User: A glutamate sits on a helix of a Paenibacillus dihydrofolate reductase, one turn from a lysine. How does a nanobody engage the surface around it?

Target: MKIALIAAIGKNGELGLNGDLPWKIPEDLKYFRTMTEGNVLVMGRKTFESIKKPLRNRTVIVVTTKQNYDIEIPGYQVMNTIGEVMEYCYKNNVSNLYVAGGGEMYKNFLAIADLMYLTRVDAEFEADTYFPIGEIEGGRLWRSVTTLPQTDLNSEYTYRFEVYER

Starting nanobody: EVQLVESGGGTVQPGGSLRLSCEVSGTISGIYAMGWDRQAPGKQRELVATILSDGFKKYADSVKGRFAISRDKDKNTVYLEMNNLKPEDTAVYYCDVGADDSRRKNFYYSWGQGTQVTVSS

Predicted complex (target, then binder):
Amino acid sequence: MKIALIAAIGKNGELGLNGDLPWKIPEDLKYFRTMTEGNVLVMGRKTFESIKKPLRNRTVIVVTTKQNYDIEIPGYQVMNTIGEVMEYCYKNNVSNLYVAGGGEMYKNFLAIADLMYLTRVDAEFEADTYFPIGEIEGGRLWRSVTTLPQTDLNSEYTYRFEVYER
Amino acid sequence: EVQLVESGGGTVQPGGSLRLSCEVSGTISGIYAMGWDRQAPGKQRELVATILSDGFKKYADSVKGRFAISRDKDKNTVYLEMNNLKPEDTAVYYCDVGADDSRRKNFYYSWGQGTQVTVSS
Repeated sequence: MKIALIAAIGKNGELGLNGDLPWKIPEDLKYFRTMTEGNVLVMGRKTFESIKKPLRNRTVIVVTTKQNYDIEIPGYQVMNTIGEVMEYCYKNNVSNLYVAGGGEMYKNFLAIADLMYLTRVDAEFEADTYFPIGEIEGGRLWRSVTTLPQTDLNSEYTYRFEVYER
Repeated sequence: EVQLVESGGGTVQPGGSLRLSCEVSGTISGIYAMGWDRQAPGKQRELVATILSDGFKKYADSVKGRFAISRDKDKNTVYLEMNNLKPEDTAVYYCDVGADDSRRKNFYYSWGQGTQVTVSS
């Protein structure tokens, strides 16, 4: 099984402010949907609650420490620990597990992740949630294997897709 | 600043056992993971074992069933029990930790100085 972090981040690792993305980049949303479709996706409760529309055609695992938290959406499941997520994935012969955030979820999975799919938005933003960007700069054996600059006339921002592996 | 001190390395014969330990100290607001890497002469550094904060453990295929990682969270200490050691296990073993720094917005990963394990007849 491969474990992949997937995130869009600002120049300094900015992920969000008050539960919202600091930007709107439709091509990044398409990238995210394409990469995660048909796979298992894990996210934290706050990230799940920030999503406007349910994600389709994939299994979504929402991780929370809250007791009696329930989600009545087809394809969604609730779990309390990373160990429970991993047991589910092994039992179901999952090939790819995608980690969609937020910041705590990225930190929790970082030590066991094999891949990072990062969208680097070339701007600074006010944020209260951050990706662990220090891991990219001096972290645990990560190598950049792909960098794809994007020309997107419909975006206010310059951005690129990066892939890291180890 | 986080500091890691490895101990328990040494020279053993094939089939022998060693227990590595690593004590973590410094300004830590949260530990997400602890683990062990190793680097053999002329080879790239590789992941050996990881233990997450919820107790989940992951091992490299080459050591699975022979090595056991454990942690004493009261002492911020991680252990690696190494059994049925083989010449291929000869390496410098590094302790690692993934933690928050309460003074920074970013998570970071740190390594110790390493401890030598030598398996030879």

Expert: Its CDR1 Tyr32 hydrogen-bonds to that glutamate, target Glu104. CDR2 covers target Ile82, Gly83 and Ile112, while CDR3 reaches Lys107, Leu110 and Pro132. All structures and binding effects here are predicted, not measured. Numbering is sequential along each chain, not by an antibody scheme.

User: What does F56N/F107L do to the nanobody?

Expert: It scores far below the start, which remains the running best. CDR2 Phe56 normally covers target Gly83, Met86, Tyr90 and Ile112, and CDR3 Phe107 lies against Lys107, Leu110 and Pro132. Removing both rings plausibly costs too much hydrophobic contact, though no reliable pose emerges to show it.

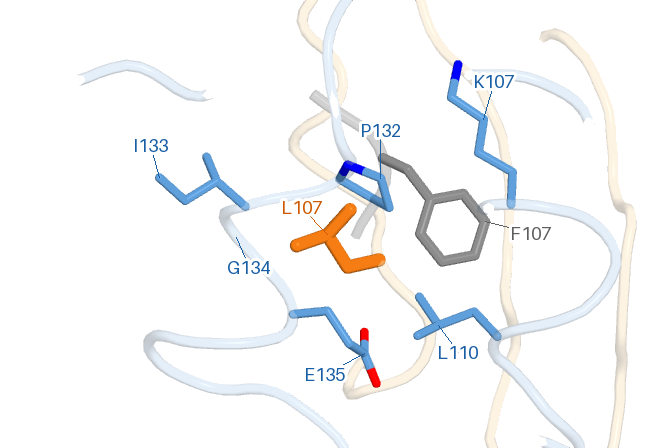
F107L overlaid on the earlier pose near Lys107, Leu110 and Pro132, with the old side chain gray, the new orange and target residues blue. Only one of the repeated predictions is pictured each time, with dashes for its possible hydrogen bonds; the description keeps to bonds found in a majority of the models.

User: And A33M/D54N/D96Y/F107N?

Expert: This ranks far lower too. The mutations remove Phe107's ring and CDR3 Asp96's salt bridge to target Arg140, and neutralize CDR2 Asp54, which hydrogen-bonds to the backbone of target Ile82 and Gly83. With the placement uncertain, no single cause stands out.

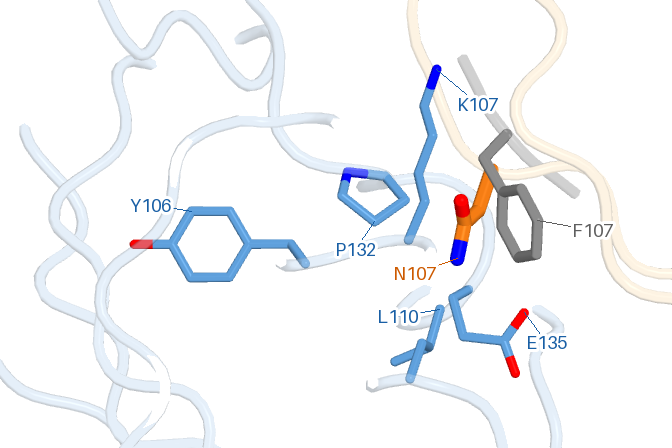
F107N overlaid on the earlier pose near target Lys107, Leu110 and Pro132.

User: What about D96Q/F107W?

Expert: It scores about level, so the start stays. Gln96 gives up the bridge to target Arg140, while the larger Trp107 leaves Leu110 and spreads onto Gly103, Tyr106, Tyr130 and Phe131. Either both mutations are tolerated or their effects cancel.

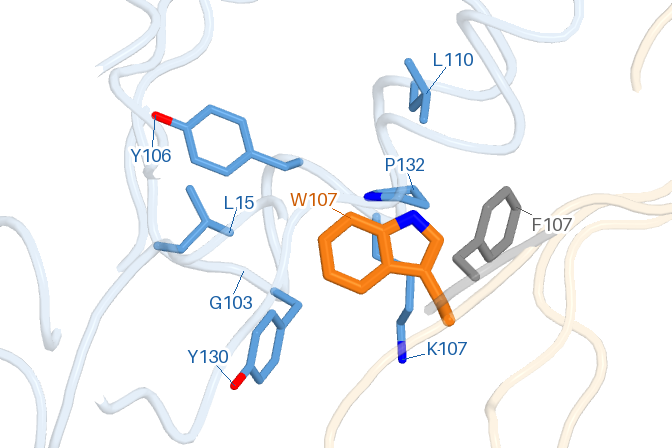
F107W among target Gly103, Tyr106, Tyr130 and Pro132.

User: How does L52I/D54N/F56D/K105R fare?

Expert: It is inferior by the score, and the nanobody docks differently. In CDR2, Ile52 loses leucine's contacts with target Ile82 and Ile112, Asn54 moves to Tyr90, and Asp56 bonds to the Met1 backbone. CDR3 Arg105 loses lysine's contact with target Tyr130. A charge replacing Phe56 probably suits that hydrophobic patch poorly.

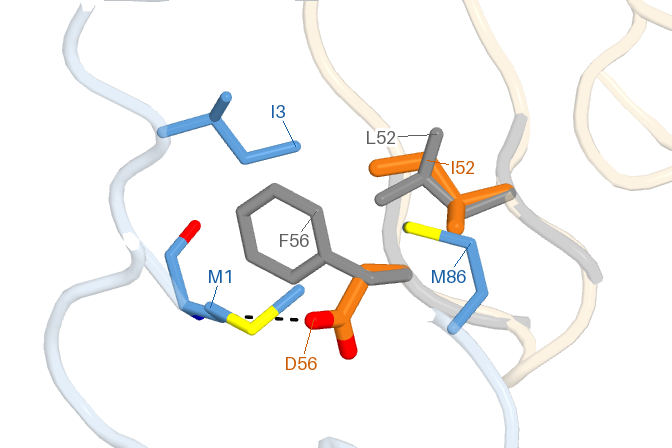
L52I and F56D near target Met1, Ile3 and Met86, with the old binder overlaid on the new pose.

User: What happens with T50G/D54N/F56Y/F107Y?

Expert: The modelled interaction gets much weaker, with no dependable pose. Gly50 removes a CDR2 side chain that touches target Ile112, Asp54 loses its charge, and both phenylalanines gain hydroxyls. Their effects cannot be separated.

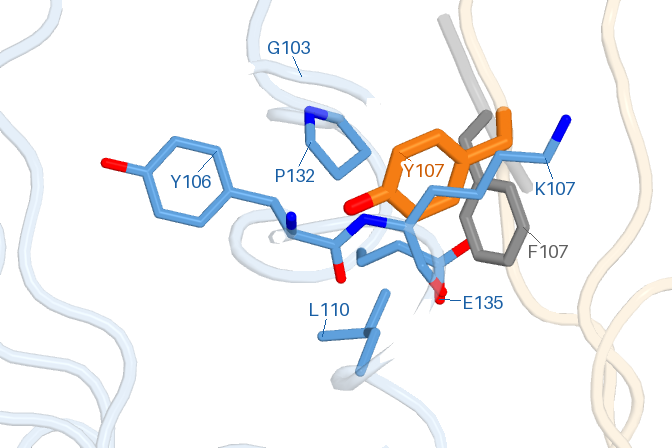
F107Y near target Lys107, Leu110 and Pro132.

User: And G30R/F56Y?

Expert: It scores above the start and becomes the running best. CDR1 Gly30 has no lasting contact, whereas the long, positive Arg30 forms a salt bridge with target Glu104. Tyr56 still covers target Gly83, Met86 and Ile112, though not Tyr90. The bridge is the likelier cause, but is not tested alone.

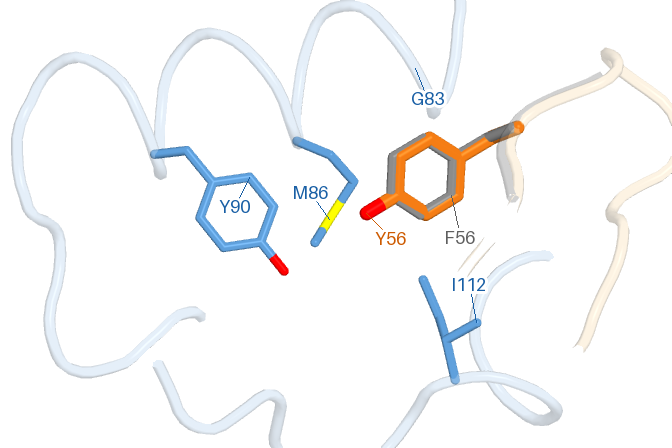
F56Y beside target Gly83, Met86, Tyr90 and Ile112.

User: Building on that, what does Y32Q/F107N give?

Expert: It ranks lower. Gln32 only grazes target Glu104, Lys107 and Asn108, where tyrosine lies snugly and makes a hydrogen bond. Asn107 leaves phenylalanine's patch and just brushes target Glu135. These smaller polar groups seem unable to replace the rings.

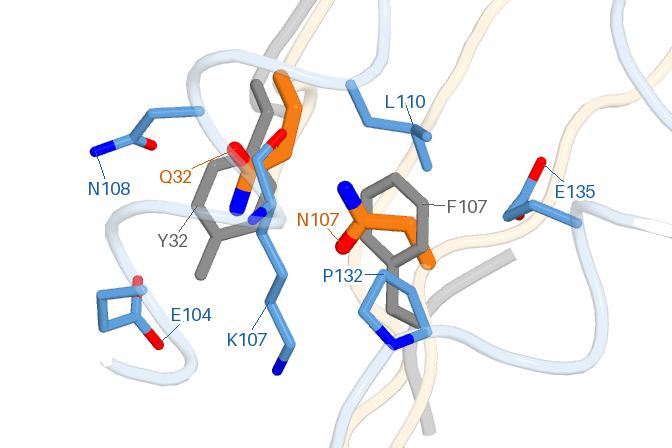
Y32Q and F107N near target Glu104, Lys107, Asn108 and Pro132.

User: What about Y32F/A33V/D100E/Y109V?

Expert: It falls far below the running best. Phe32 lacks the hydroxyl that bonds to target Glu104. In CDR3, Val109 loses tyrosine's contacts with target Leu110 and Ala111, while Glu100, like the aspartate it replaces, pairs with Lys107 but sits near the negative Glu104. Val33's closer fit against target Ala111 apparently cannot compensate.

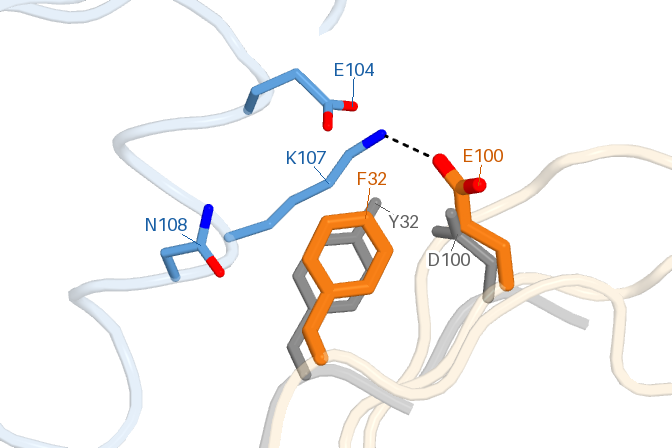
Y32F and D100E beside target Glu104, Lys107 and Asn108.

User: And A33S/D54E/G98L/Y109R?

Expert: Superior by the score, this becomes the running best. CDR3 Leu98 covers target Leu110 and Ala111, which glycine leaves untouched, and Arg109 trades those contacts for a salt bridge to Glu135, despite nearby Arg166. Glu54 keeps the backbone bonds and adds contact with target Ile82, while Ser33, like alanine, only skims Ala111. Leucine and arginine may usefully divide the hydrophobic and charged work.

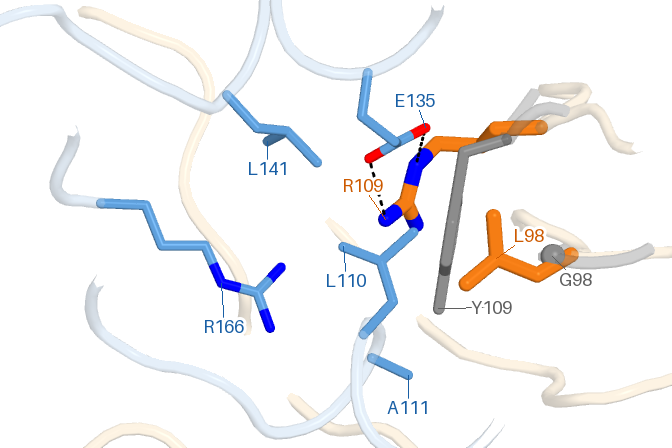
Y109R and G98L near target Leu110, Ala111, Glu135 and Arg166.

User: How does R30Y/T50N/L52F/R109Q compare?

Expert: It ranks much lower. Tyr30 loses arginine's links to target Glu104 and Asn108, and Gln109 still touches Glu135 but cannot pair charges with it. Phe52 keeps leucine's partners, and Asn50 shifts from target Ala111 to Ile112. Losing both salt bridges is the likeliest explanation.

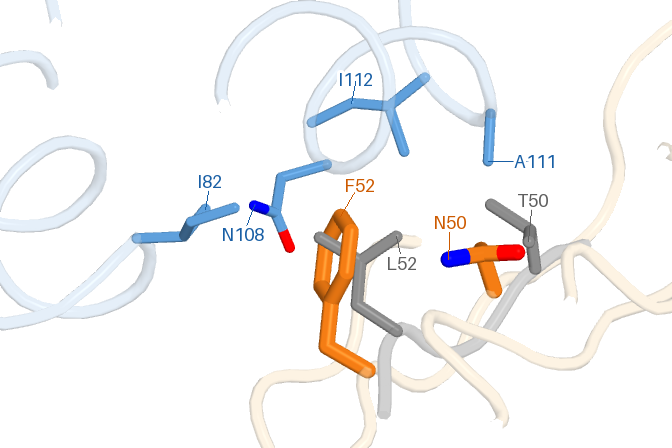
L52F and T50N near target Ile82, Ala111 and Ile112.

User: What does R30H/S33I do?

Expert: The modelled interaction weakens sharply, and no pose is trustworthy. Histidine is shorter than arginine and mostly uncharged, so it probably cannot keep the bridge to target Glu104. The branched Ile33 might also crowd target Ala111.

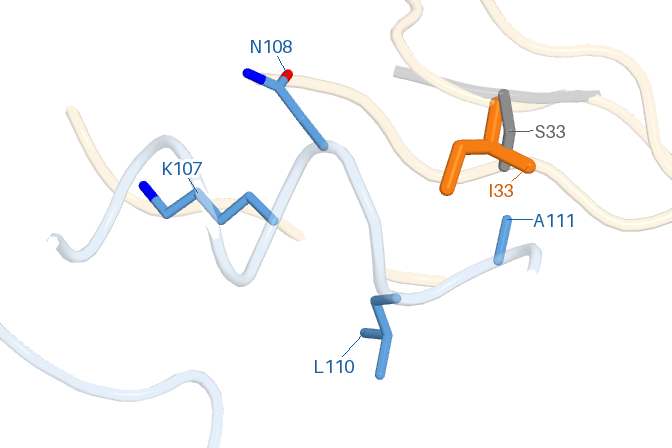
S33I overlaid on the earlier pose near target Asn108 and Ala111.

User: And E54M/F107M?

Expert: It is far inferior by the score. Met107 keeps phenylalanine's partners, but Met54 has no carboxylate and loses the backbone bonds to target Ile82 and Gly83. Binder Leu52 also slips off Ile82, and Tyr32 loses its bond to Glu104. That points toward position 54, without clearing Met107.

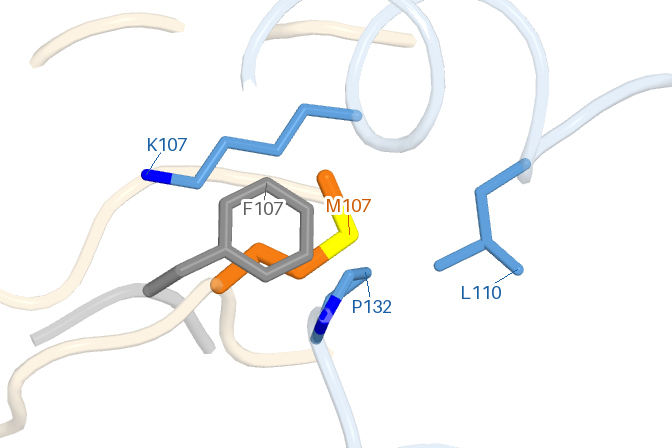
F107M against target Lys107, Leu110 and Pro132.

User: What about Y32R/R104T?

Expert: The modelled interaction gets stronger, making this the running best. Arg32 turns tyrosine's hydrogen bond with target Glu104 into a salt bridge and also bonds to Asn108, despite lying against the positive Lys107. Binder Asp100 loses both its bridge to Lys107 and its unfavorable closeness to Glu104. CDR3 position 104 makes no stable contact before or after, so Arg32 probably drives the gain.

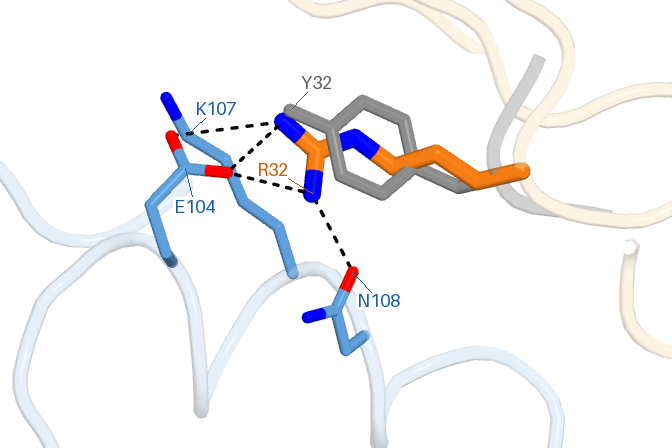
Y32R beside target Glu104, Lys107 and Asn108.

User: From there, how does Y56H/F107L do?

Expert: It scores below the running best. His56 loses contact with target Gly83 and the hydrogen bond Tyr56 now makes to Tyr90, while Leu107 no longer reaches Leu110. Binder Glu54's backbone bonds also vanish, suggesting that the smaller side chains seat the nanobody less well.

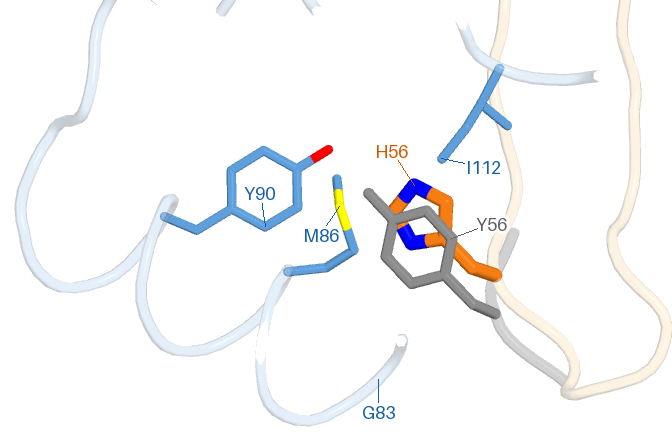
Y56H near target Gly83, Met86, Tyr90 and Ile112.

User: And E54D/Y56F?

Expert: The ranking is essentially unchanged, so Glu54 and Tyr56 stay. Asp54 makes the same backbone bonds, and Phe56 covers the same patch without the hydrogen bond to target Tyr90. The carboxylate and ring seem to matter more than chain length or the hydroxyl.

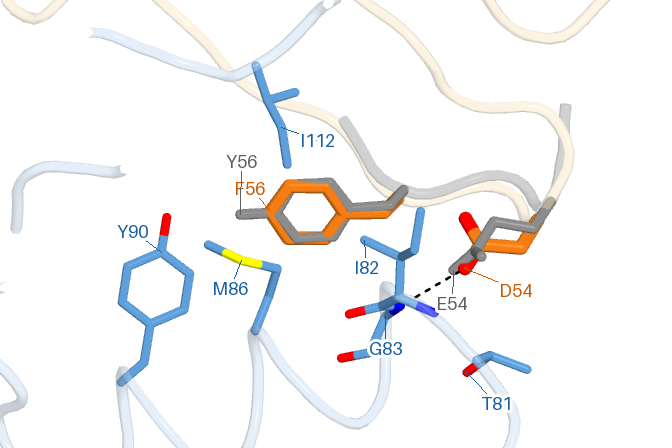
Y56F and E54D near target Ile82, Gly83, Met86 and Tyr90.

User: What does Y56N/F107Y give?

Expert: It ranks far lower. Asn56 keeps only target Met86 of tyrosine's partners, and binder Leu52 and Glu54 both lose Ile82. Tyr107 holds target Leu110 and Pro132 but loses Lys107. The ring at 56 may brace CDR2, though Tyr107 could share the blame.

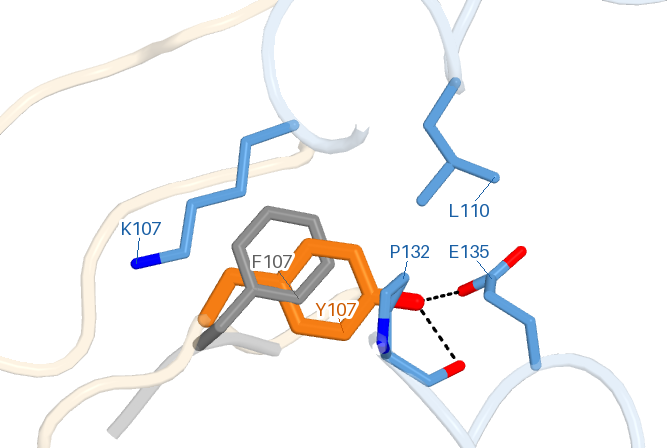
F107Y near target Lys107, Leu110, Pro132 and Glu135.

User: And R32E/L52M/E54L/F107Y?

Expert: It scores far below the running best, with no credible placement. Glu32 would face target Glu104 with a like charge, and Leu54's side chain cannot accept backbone hydrogen bonds. Either could be costly, and the effects of Met52 and Tyr107 are unresolved.

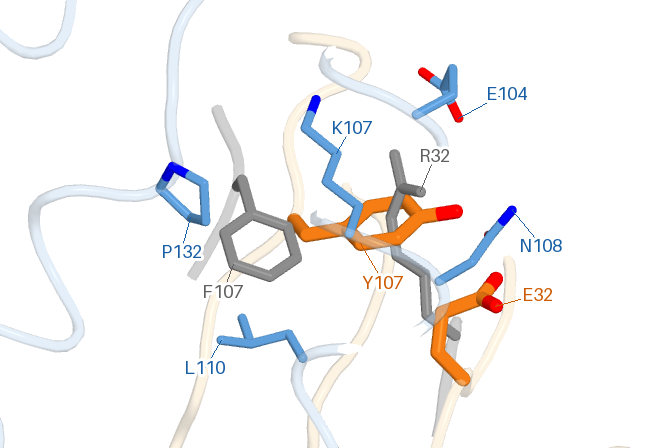
F107Y and R32E near target Glu104, Lys107, Leu110 and Pro132.

User: Which design is best overall, and what does this target want?

Expert: The best carries G30R/Y32R/A33S/D54E/F56Y/G98L/R104T/Y109R and ranks far above the start, with a confidently predicted interface.

Final nanobody: EVQLVESGGGTVQPGGSLRLSCEVSGTISRIRSMGWDRQAPGKQRELVATILSEGYKKYADSVKGRFAISRDKDKNTVYLEMNNLKPEDTAVYYCDVLADDSRTKNFYRSWGQGTQVTVSS

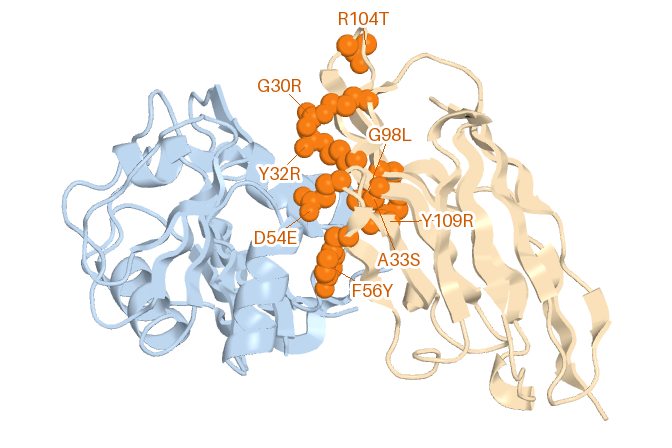
The final complex, with the target pale blue, the binder pale orange and side chains that differ from the start as orange spheres.

The predictions favor positive charges aimed at the target's glutamates: binder Arg30 and Arg32 at Glu104, and Arg109 at Glu135. In CDR2 they favor Asp or Glu at 54 for the backbone of target Ile82 and Gly83, and Phe or Tyr at 56 over Met86, Tyr90 and Ile112. Binder Leu52 against Ile82 and Ile112, and Lys58 paired with Asp114, persist from the start. In CDR3 they favor Leu98 over target Leu110 and Ala111, and Phe107 against Lys107, Leu110 and Pro132, with Trp a possible alternative.

They disfavor small or polar replacements for the rings at 56 and 107, an uncharged residue at 54, an acid at 32, and giving up the arginine salt bridges. Because every variant combines mutations, each preference is an inference.